The target was the probable endolytic peptidoglycan transglycosylase RlpA, from bacteria, possibly just one domain of it.

Target sequence: MPQNQSAQQGASTKPEQPGTVLRGKASYYGDEFHGRKTANGEIYDRSKISAAHKTLPFGTIVRVRNLNNNKEIIVRINDRGPFVAGRVIDLSYAAARELDMLRDGVVDVEVTVLE

Starting antibody Fv, numbered sequentially along each chain: VH: EVQLQQSGPELVQPGASVKISCKTSGYEFVSFFMHWVKQSHGKSLEWIGGIYPVRDIISYKQSFKDKATLTVDKSSSTAYMELNSLTSEDSAVYYCATINWHYWGQGTLVTVSA VL: DILLTQSPAILSVSPGERVSFSCRASQSIGNALHWFQQRINGSPRLLIEYATESASGIPSRFSGSGSGTDFTLTINSVESEDIADYYCQQYSNGVYTFGSGTKLEIK

Modelled complex:
Amino acid sequence: MPQNQSAQQGASTKPEQPGTVLRGKASYYGDEFHGRKTANGEIYDRSKISAAHKTLPFGTIVRVRNLNNNKEIIVRINDRGPFVAGRVIDLSYAAARELDMLRDGVVDVEVTVLE
Amino acid sequence: EVQLQQSGPELVQPGASVKISCKTSGYEFVSFFMHWVKQSHGKSLEWIGGIYPVRDIISYKQSFKDKATLTVDKSSSTAYMELNSLTSEDSAVYYCATINWHYWGQGTLVTVSA
Amino acid sequence: DILLTQSPAILSVSPGERVSFSCRASQSIGNALHWFQQRINGSPRLLIEYATESASGIPSRFSGSGSGTDFTLTINSVESEDIADYYCQQYSNGVYTFGSGTKLEIK
């Protein structure tokens, strides 16, 4: 049985101010999630740039920097999670490819709220 | 640095069960599906199924759903596959694979005696 | 299930030649096609993901093309280390399938 809805209203979804910096680990969606509905009701498409965050409002635009190689990408939040300690964001396949993290699987990142 | 270390070869009798382990290190175990693949001698690869540890999602190829049971031990970052009711047709090398197919174990040979 | 048909079963070429491996899907799978190399006594190794995207660390002589039902893996100048079996793989409707494989031999 799946875990309770990960998109249940968390304690807070209030927006962070632009410029806010969050740090933690990022991972990415595997093949198995392609075509499934995200928490905001969109369909996850591995070829598109998108991300999941535990509490940032849907539609929040963030910059994600891979701290191992300093590559960056701008992504939009359309999903909830990850719910794993130390993980701050999960990226679409396309976003993870741009960050050159596909073989690493999980990398340390800096997430900057832009809007 | 990512490593998938599978248990050693098994010689078993028909009708028995076998449990193969895949111990992982160097990545966040719960974050990716662990897949299991069968390769019979002289034949292609067959996907058996996969398990997603963080949400306990398990998928099986239909032909294996009554043959294989996938489990994980999150505390040891180890995945397991149990094969039941073994026949000679189950003799094969079995692989675990993860991080969207980027890493594979070394394979575990299972031989079911005639 | 989607059937992946690889042809030919065996390719035999000289070093330095260009070689192409064919994989045909029984119905359209878009670009959801991956290629693997398996050397003798080795585990499979991811070469190409999503039909055209080289995996990290893969020599540039390997490339992939195609979409829909017809897919090709190409080695533009074969080296002796490329002796291996090559497999295509797809994912759709909750199921992975592999092609039957093509063996590359160097004459």

Every structure and binding effect described here was computed, and none was measured.

The first candidate carried light-chain Y91→R, in CDR-L3, where the tyrosine lay against the target's D31 and E32. My read on this substitution was a probable loss in affinity. The complex could not be modelled reliably, so there were no new contacts to inspect. Arginine might seem a natural partner for acidic residues, but the site may have needed the flat ring more than a positive charge. The starting design remained the current lead.

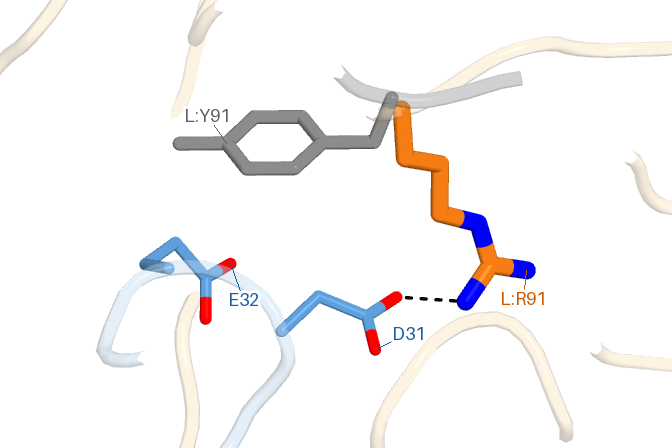
Light-chain Y91→R beside target D31 and E32, with the old side chain in gray, the new one in orange and target residues in blue. Throughout, dashed lines are the polar contacts of just the one model drawn; the description keeps to bonds found in a majority of the models.

The second candidate, light-chain Y91→P, replaced the same ring next to target D31 and E32. With this substitution made, binding was predicted to be far poorer than for the current lead. Again no dependable binding geometry emerged. Proline restricts the backbone and, like arginine, lacks an aromatic face, so it may have disturbed the loop as well as giving up the packing. Y91 stayed.

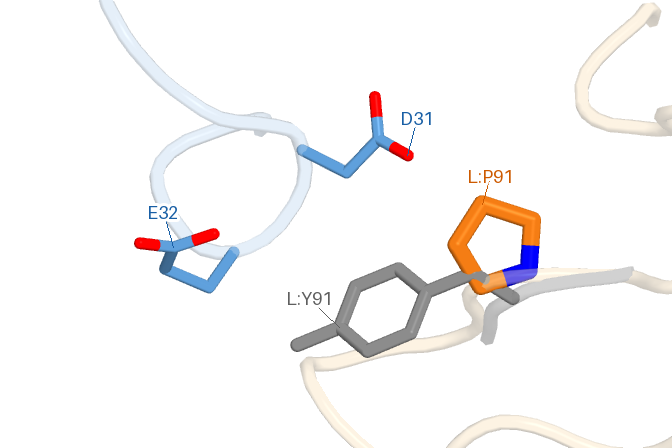
Light-chain Y91→P with target D31 and E32.

Next came light-chain S56→G in CDR-L2, where the serine rested against target R103. Applied to the current lead, it was predicted to be neutral for binding. The glycine only grazed R103, while heavy-chain Y52 picked up a hydrogen bond to the backbone of target M1. The serine side chain probably contributed little, and the current lead was unchanged.

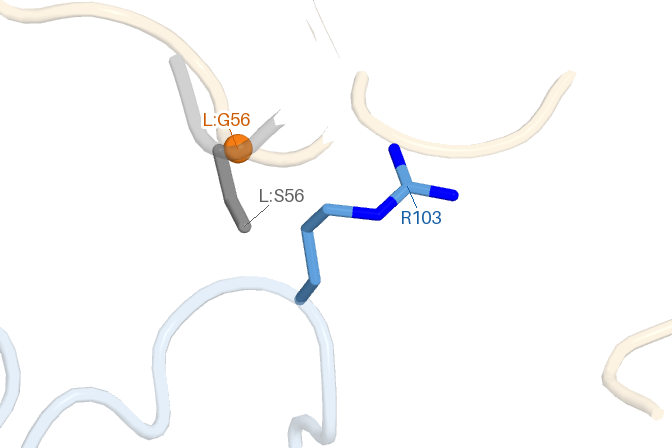
Light-chain S56→G with target R103.

Light-chain E49→W altered a framework glutamate that both hydrogen-bonded to target Y93 and lay against it. Here my read was a probable large loss in affinity. No trustworthy model of the complex was obtained. Tryptophan is much bulkier and cannot accept a hydrogen bond as a carboxylate does, so crowding, the lost bond or both could have been responsible. E49 was retained.

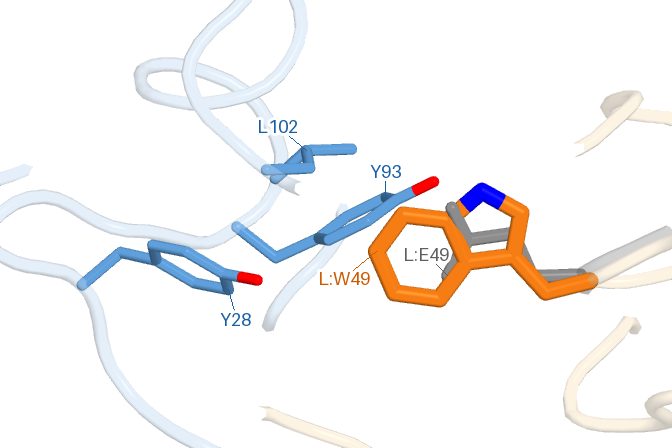
Light-chain E49→W with target Y28, Y93 and L102.

The following candidate combined light-chain Y50→W and Y91→G. Y50, in CDR-L2, hydrogen-bonded to target D31 and pressed against D31, R46 and Y93, while Y91 covered D31 and E32. If both were made, binding was likely to be much poorer. The antibody's placement on the target became uncertain. Removing the Y91 ring was a plausible cause, given the earlier candidates, but the larger ring at position 50 might also have fitted badly, and the effects could not be separated. Neither substitution was kept.

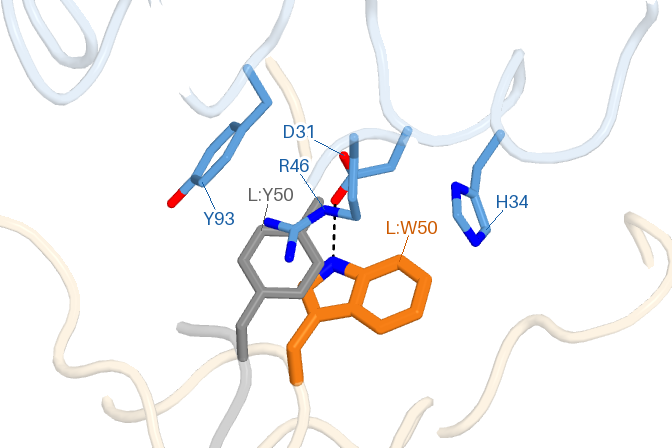
Light-chain Y50→W with target D31, H34, R46 and Y93.

Light-chain Y96→G removed a CDR-L3 side chain that hydrogen-bonded to target D31 and E32. For this binder, the substitution was predicted to be strongly detrimental. The modelling did not settle on a credible complex. Glycine has nothing with which to reach those acidic residues, and it probably left a cavity and a looser loop as well. The current lead kept its tyrosine.

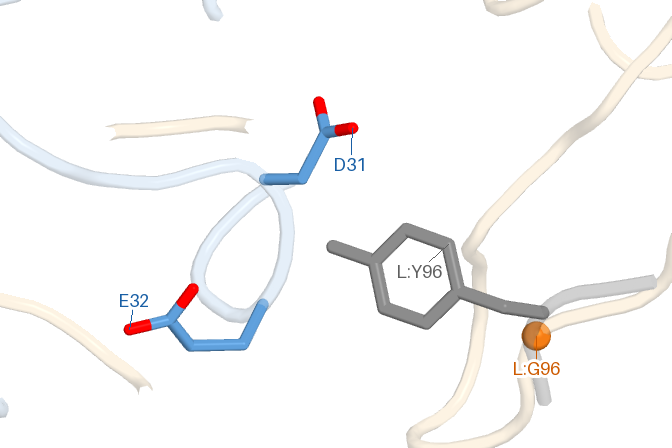
Light-chain Y96→G with target D31 and E32.

Heavy-chain F32→L and H102→G were then tried together. F32, in CDR-H1, sat against target Y28 and G105, and H102, in CDR-H3, against target L102 and R103. My read on the pair was that affinity probably fell sharply. The bound arrangement was too uncertain to interpret. Each substitution removed a ring from the interface, which may have cost packing, though neither could be blamed individually. Both were discarded.

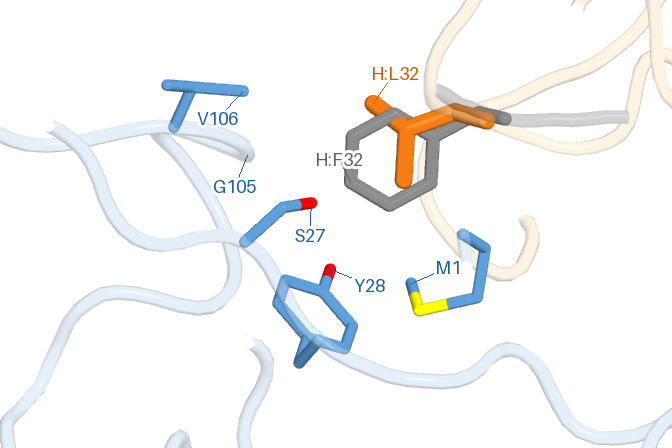
Heavy-chain F32→L with target M1, S27, Y28, G105 and V106.

Another candidate paired heavy-chain S31→A with Y103→V. S31, in CDR-H1, hydrogen-bonded to target R87. Y103, in CDR-H3, lay along target R103 and hydrogen-bonded to both its side chain and its backbone. With these two made, binding was likely to be better, and the candidate became the current lead.

The alanine only brushed target S27, R87 and V106, and the valine hardly reached R103. The gains appeared elsewhere in CDR-H3: heavy-chain I99 met target G105, N100 hydrogen-bonded to the backbone of target D31, and the backbone of H102 bonded to target R103. Meanwhile light-chain S56 lost its contact with R103, and light-chain Y96 its bond to D31. Smaller side chains may have let the loop settle more favorably, but the credit belonged to the pair.

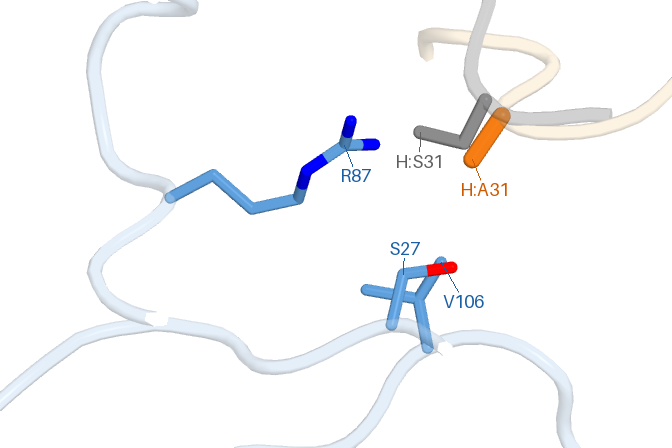
Heavy-chain S31→A with target S27, R87 and V106.

Light-chain A32→I changed a CDR-L1 alanine that made only glancing contact with target R46. Applied to the current lead, it was predicted to be beneficial for binding. The isoleucine reached target D31 and H34. Heavy-chain N100 gained a hydrogen bond to the D31 side chain, and light-chain Y96 regained its bond to D31 and drew up against it, although light-chain N31 lost a bond to R46. The branched side chain probably filled spare room and helped hold D31 among its polar partners. This candidate became the current lead.

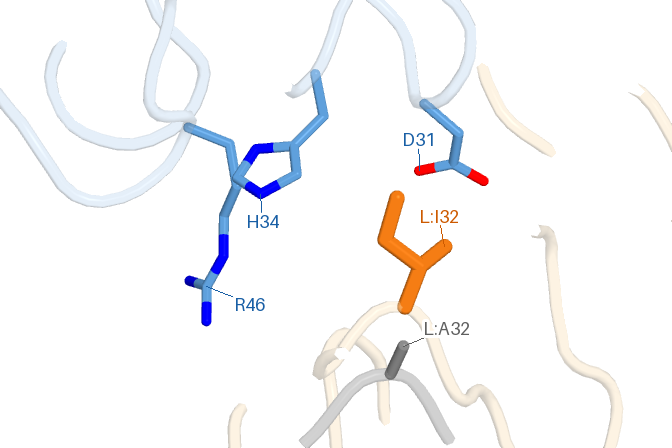
Light-chain A32→I with target D31, H34 and R46.

Heavy-chain H102→F replaced the histidine that leaned on target L102 and R103 and bonded to R103 through its own backbone. My read was that it probably made no real difference to affinity. Phenylalanine preserved the packing but not the backbone bond. Elsewhere, light-chain E53 gained a salt bridge to target R46 and a hydrogen bond to Y93, and the backbone of light-chain S56 bonded to R103. Either ring seemed able to fill the space, and the current lead kept histidine.

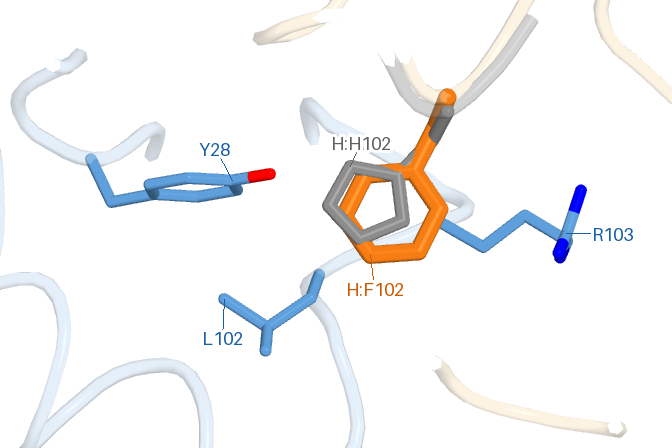
Heavy-chain H102→F with target Y28, L102 and R103.

Heavy-chain H102→S was tried at the same position, where the histidine contacted target L102 and R103. If this substitution was made, binding was expected to be far poorer. Serine kept the backbone hydrogen bond to R103 but lost the packing against both residues, the reverse of phenylalanine. Together these candidates suggested that the ring's bulk mattered more than the bond, which also fitted the earlier pair containing H102→G. Serine was not adopted.

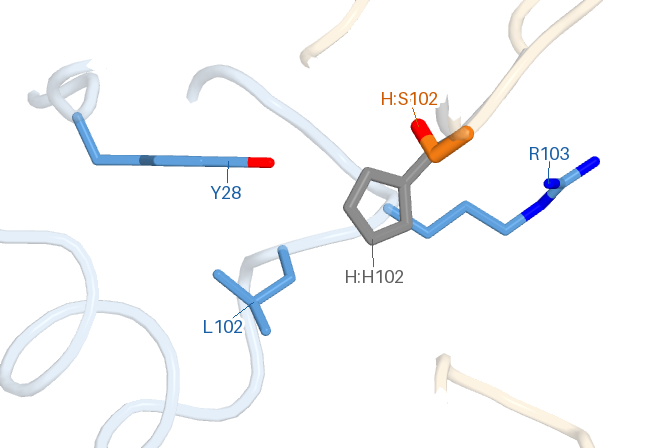
Heavy-chain H102→S with target Y28, L102 and R103.

Heavy-chain N100→S shortened a CDR-H3 residue that touched target G30 and hydrogen-bonded to the backbone and side chain of D31. In this binder it was predicted to be neutral for binding. The serine lost those bonds and merely skimmed target Y28 and G30, while light-chain E53 gained a salt bridge to R46. That bridge may have compensated, but the contacts did not clearly explain the tolerance. The current lead retained N100.

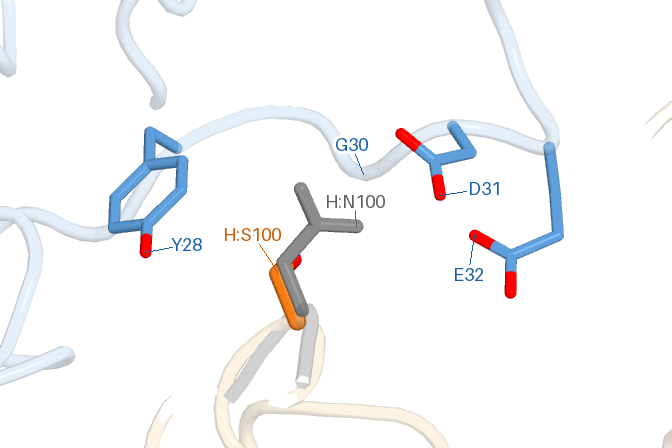
Heavy-chain N100→S with target Y28, G30, D31 and E32.

Light-chain S56→Y enlarged a serine that by then made only faint contact with target D100. My read on it was probably no real change in affinity. The tyrosine settled against target R103, while light-chain Y50 lost its packing against D31. Since glycine had also made little difference, position 56 appeared to be a permissive edge of the interface. Serine stayed.

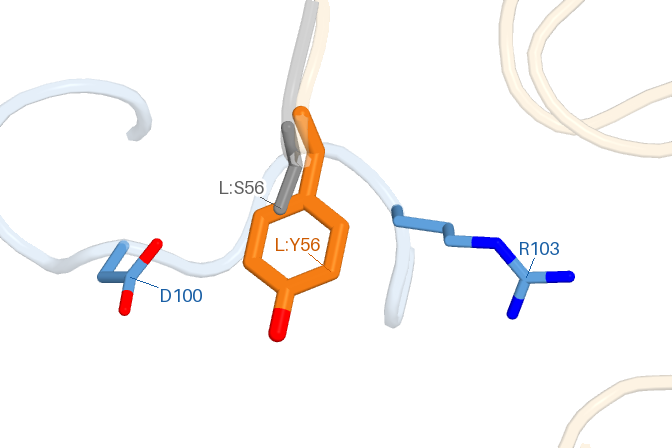
Light-chain S56→Y with target D100 and R103.

Light-chain Y50→T replaced the tyrosine that hydrogen-bonded to target D31 and lay against D31, R46 and Y93. With it made, binding was likely to be better, and this candidate became the current lead. Threonine gave up D31 but hydrogen-bonded to R46 and Y93 while staying snug against Y93. Light-chain I32 now also met R46, and heavy-chain E28 and I99 met target K25 and D104, respectively. A short hydroxyl-bearing side chain may have suited these polar neighbors while leaving room for a closer fit.

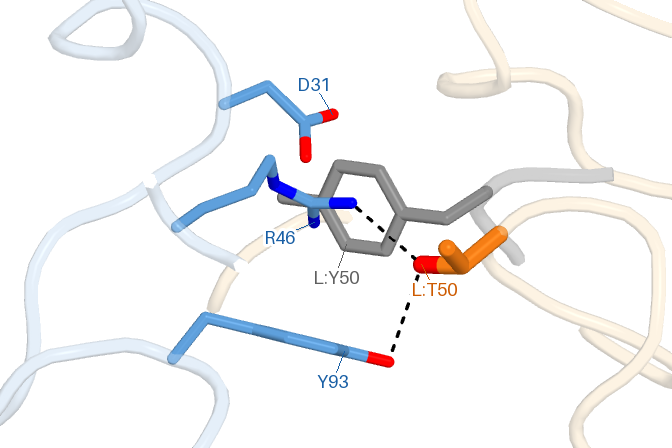
Light-chain Y50→T with target D31, R46 and Y93.

Light-chain I32→G removed the side chain nestled against target D31, H34 and R46. Applied to the current lead, it was predicted to be severely detrimental to binding. Glycine made no lasting contact with the target. Light-chain T50 also lost its hydrogen bonds to R46 and Y93, and light-chain S56 lost a contact with R103. As with the comparison to alanine, this suggested that bulk at position 32 supported the surrounding interface. Isoleucine was retained.

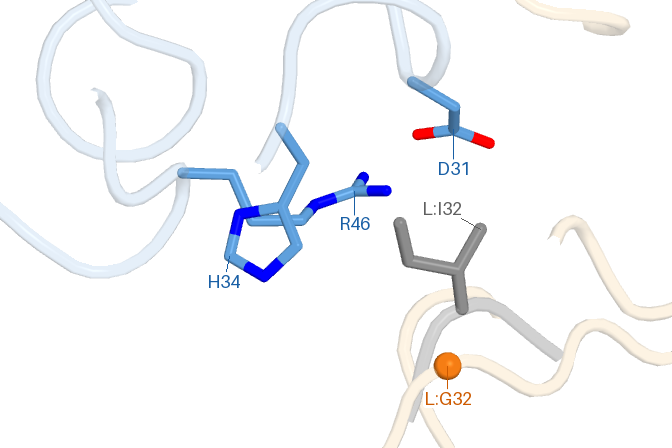
Light-chain I32→G with target D31, H34 and R46.

The best design overall carried heavy-chain S31→A and Y103→V with light-chain A32→I and Y50→T. Its interface was modelled with confidence, and it was predicted to bind far better than the starting design.

Final design: VH: EVQLQQSGPELVQPGASVKISCKTSGYEFVAFFMHWVKQSHGKSLEWIGGIYPVRDIISYKQSFKDKATLTVDKSSSTAYMELNSLTSEDSAVYYCATINWHVWGQGTLVTVSA VL: DILLTQSPAILSVSPGERVSFSCRASQSIGNILHWFQQRINGSPRLLIETATESASGIPSRFSGSGSGTDFTLTINSVESEDIADYYCQQYSNGVYTFGSGTKLEIK

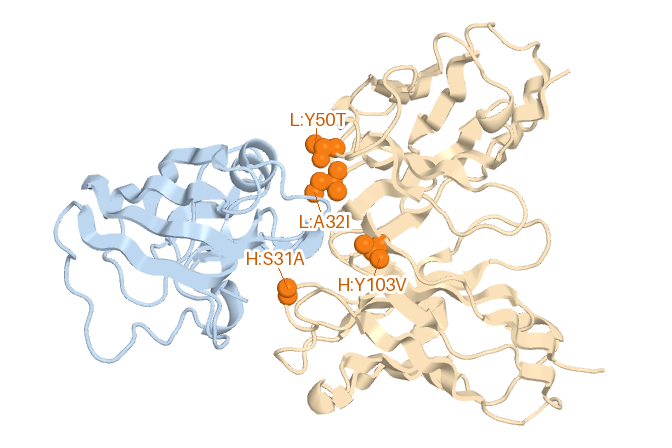
The whole final complex, with the target in pale blue, the binder in pale orange and side chains that differ from the start as orange spheres.

The predictions favored a binder that enclosed target D31 and E32 with rings and hydrogen-bonding groups. Light-chain Y91 and Y96 appeared central, with light-chain H34 and heavy-chain H35 also bonding to this acidic patch. Beside it, the models preferred a branched hydrophobic residue at light-chain 32, against target D31, H34 and R46, and a small polar threonine at light-chain 50, facing R46 and Y93. They also favored keeping light-chain E49 next to Y93.

Target L102 and R103 appeared to want a ring at heavy-chain 102, either histidine or phenylalanine. Smaller residues at heavy-chain 31 and 103 were favored as a pair, while heavy-chain F32 was never changed alone. Light-chain 56 and heavy-chain 100 tolerated the replacements tried. The predictions argued against arginine or proline at light-chain 91, tryptophan at light-chain 49, glycine at light-chain 32 or 96, and serine at heavy-chain 102.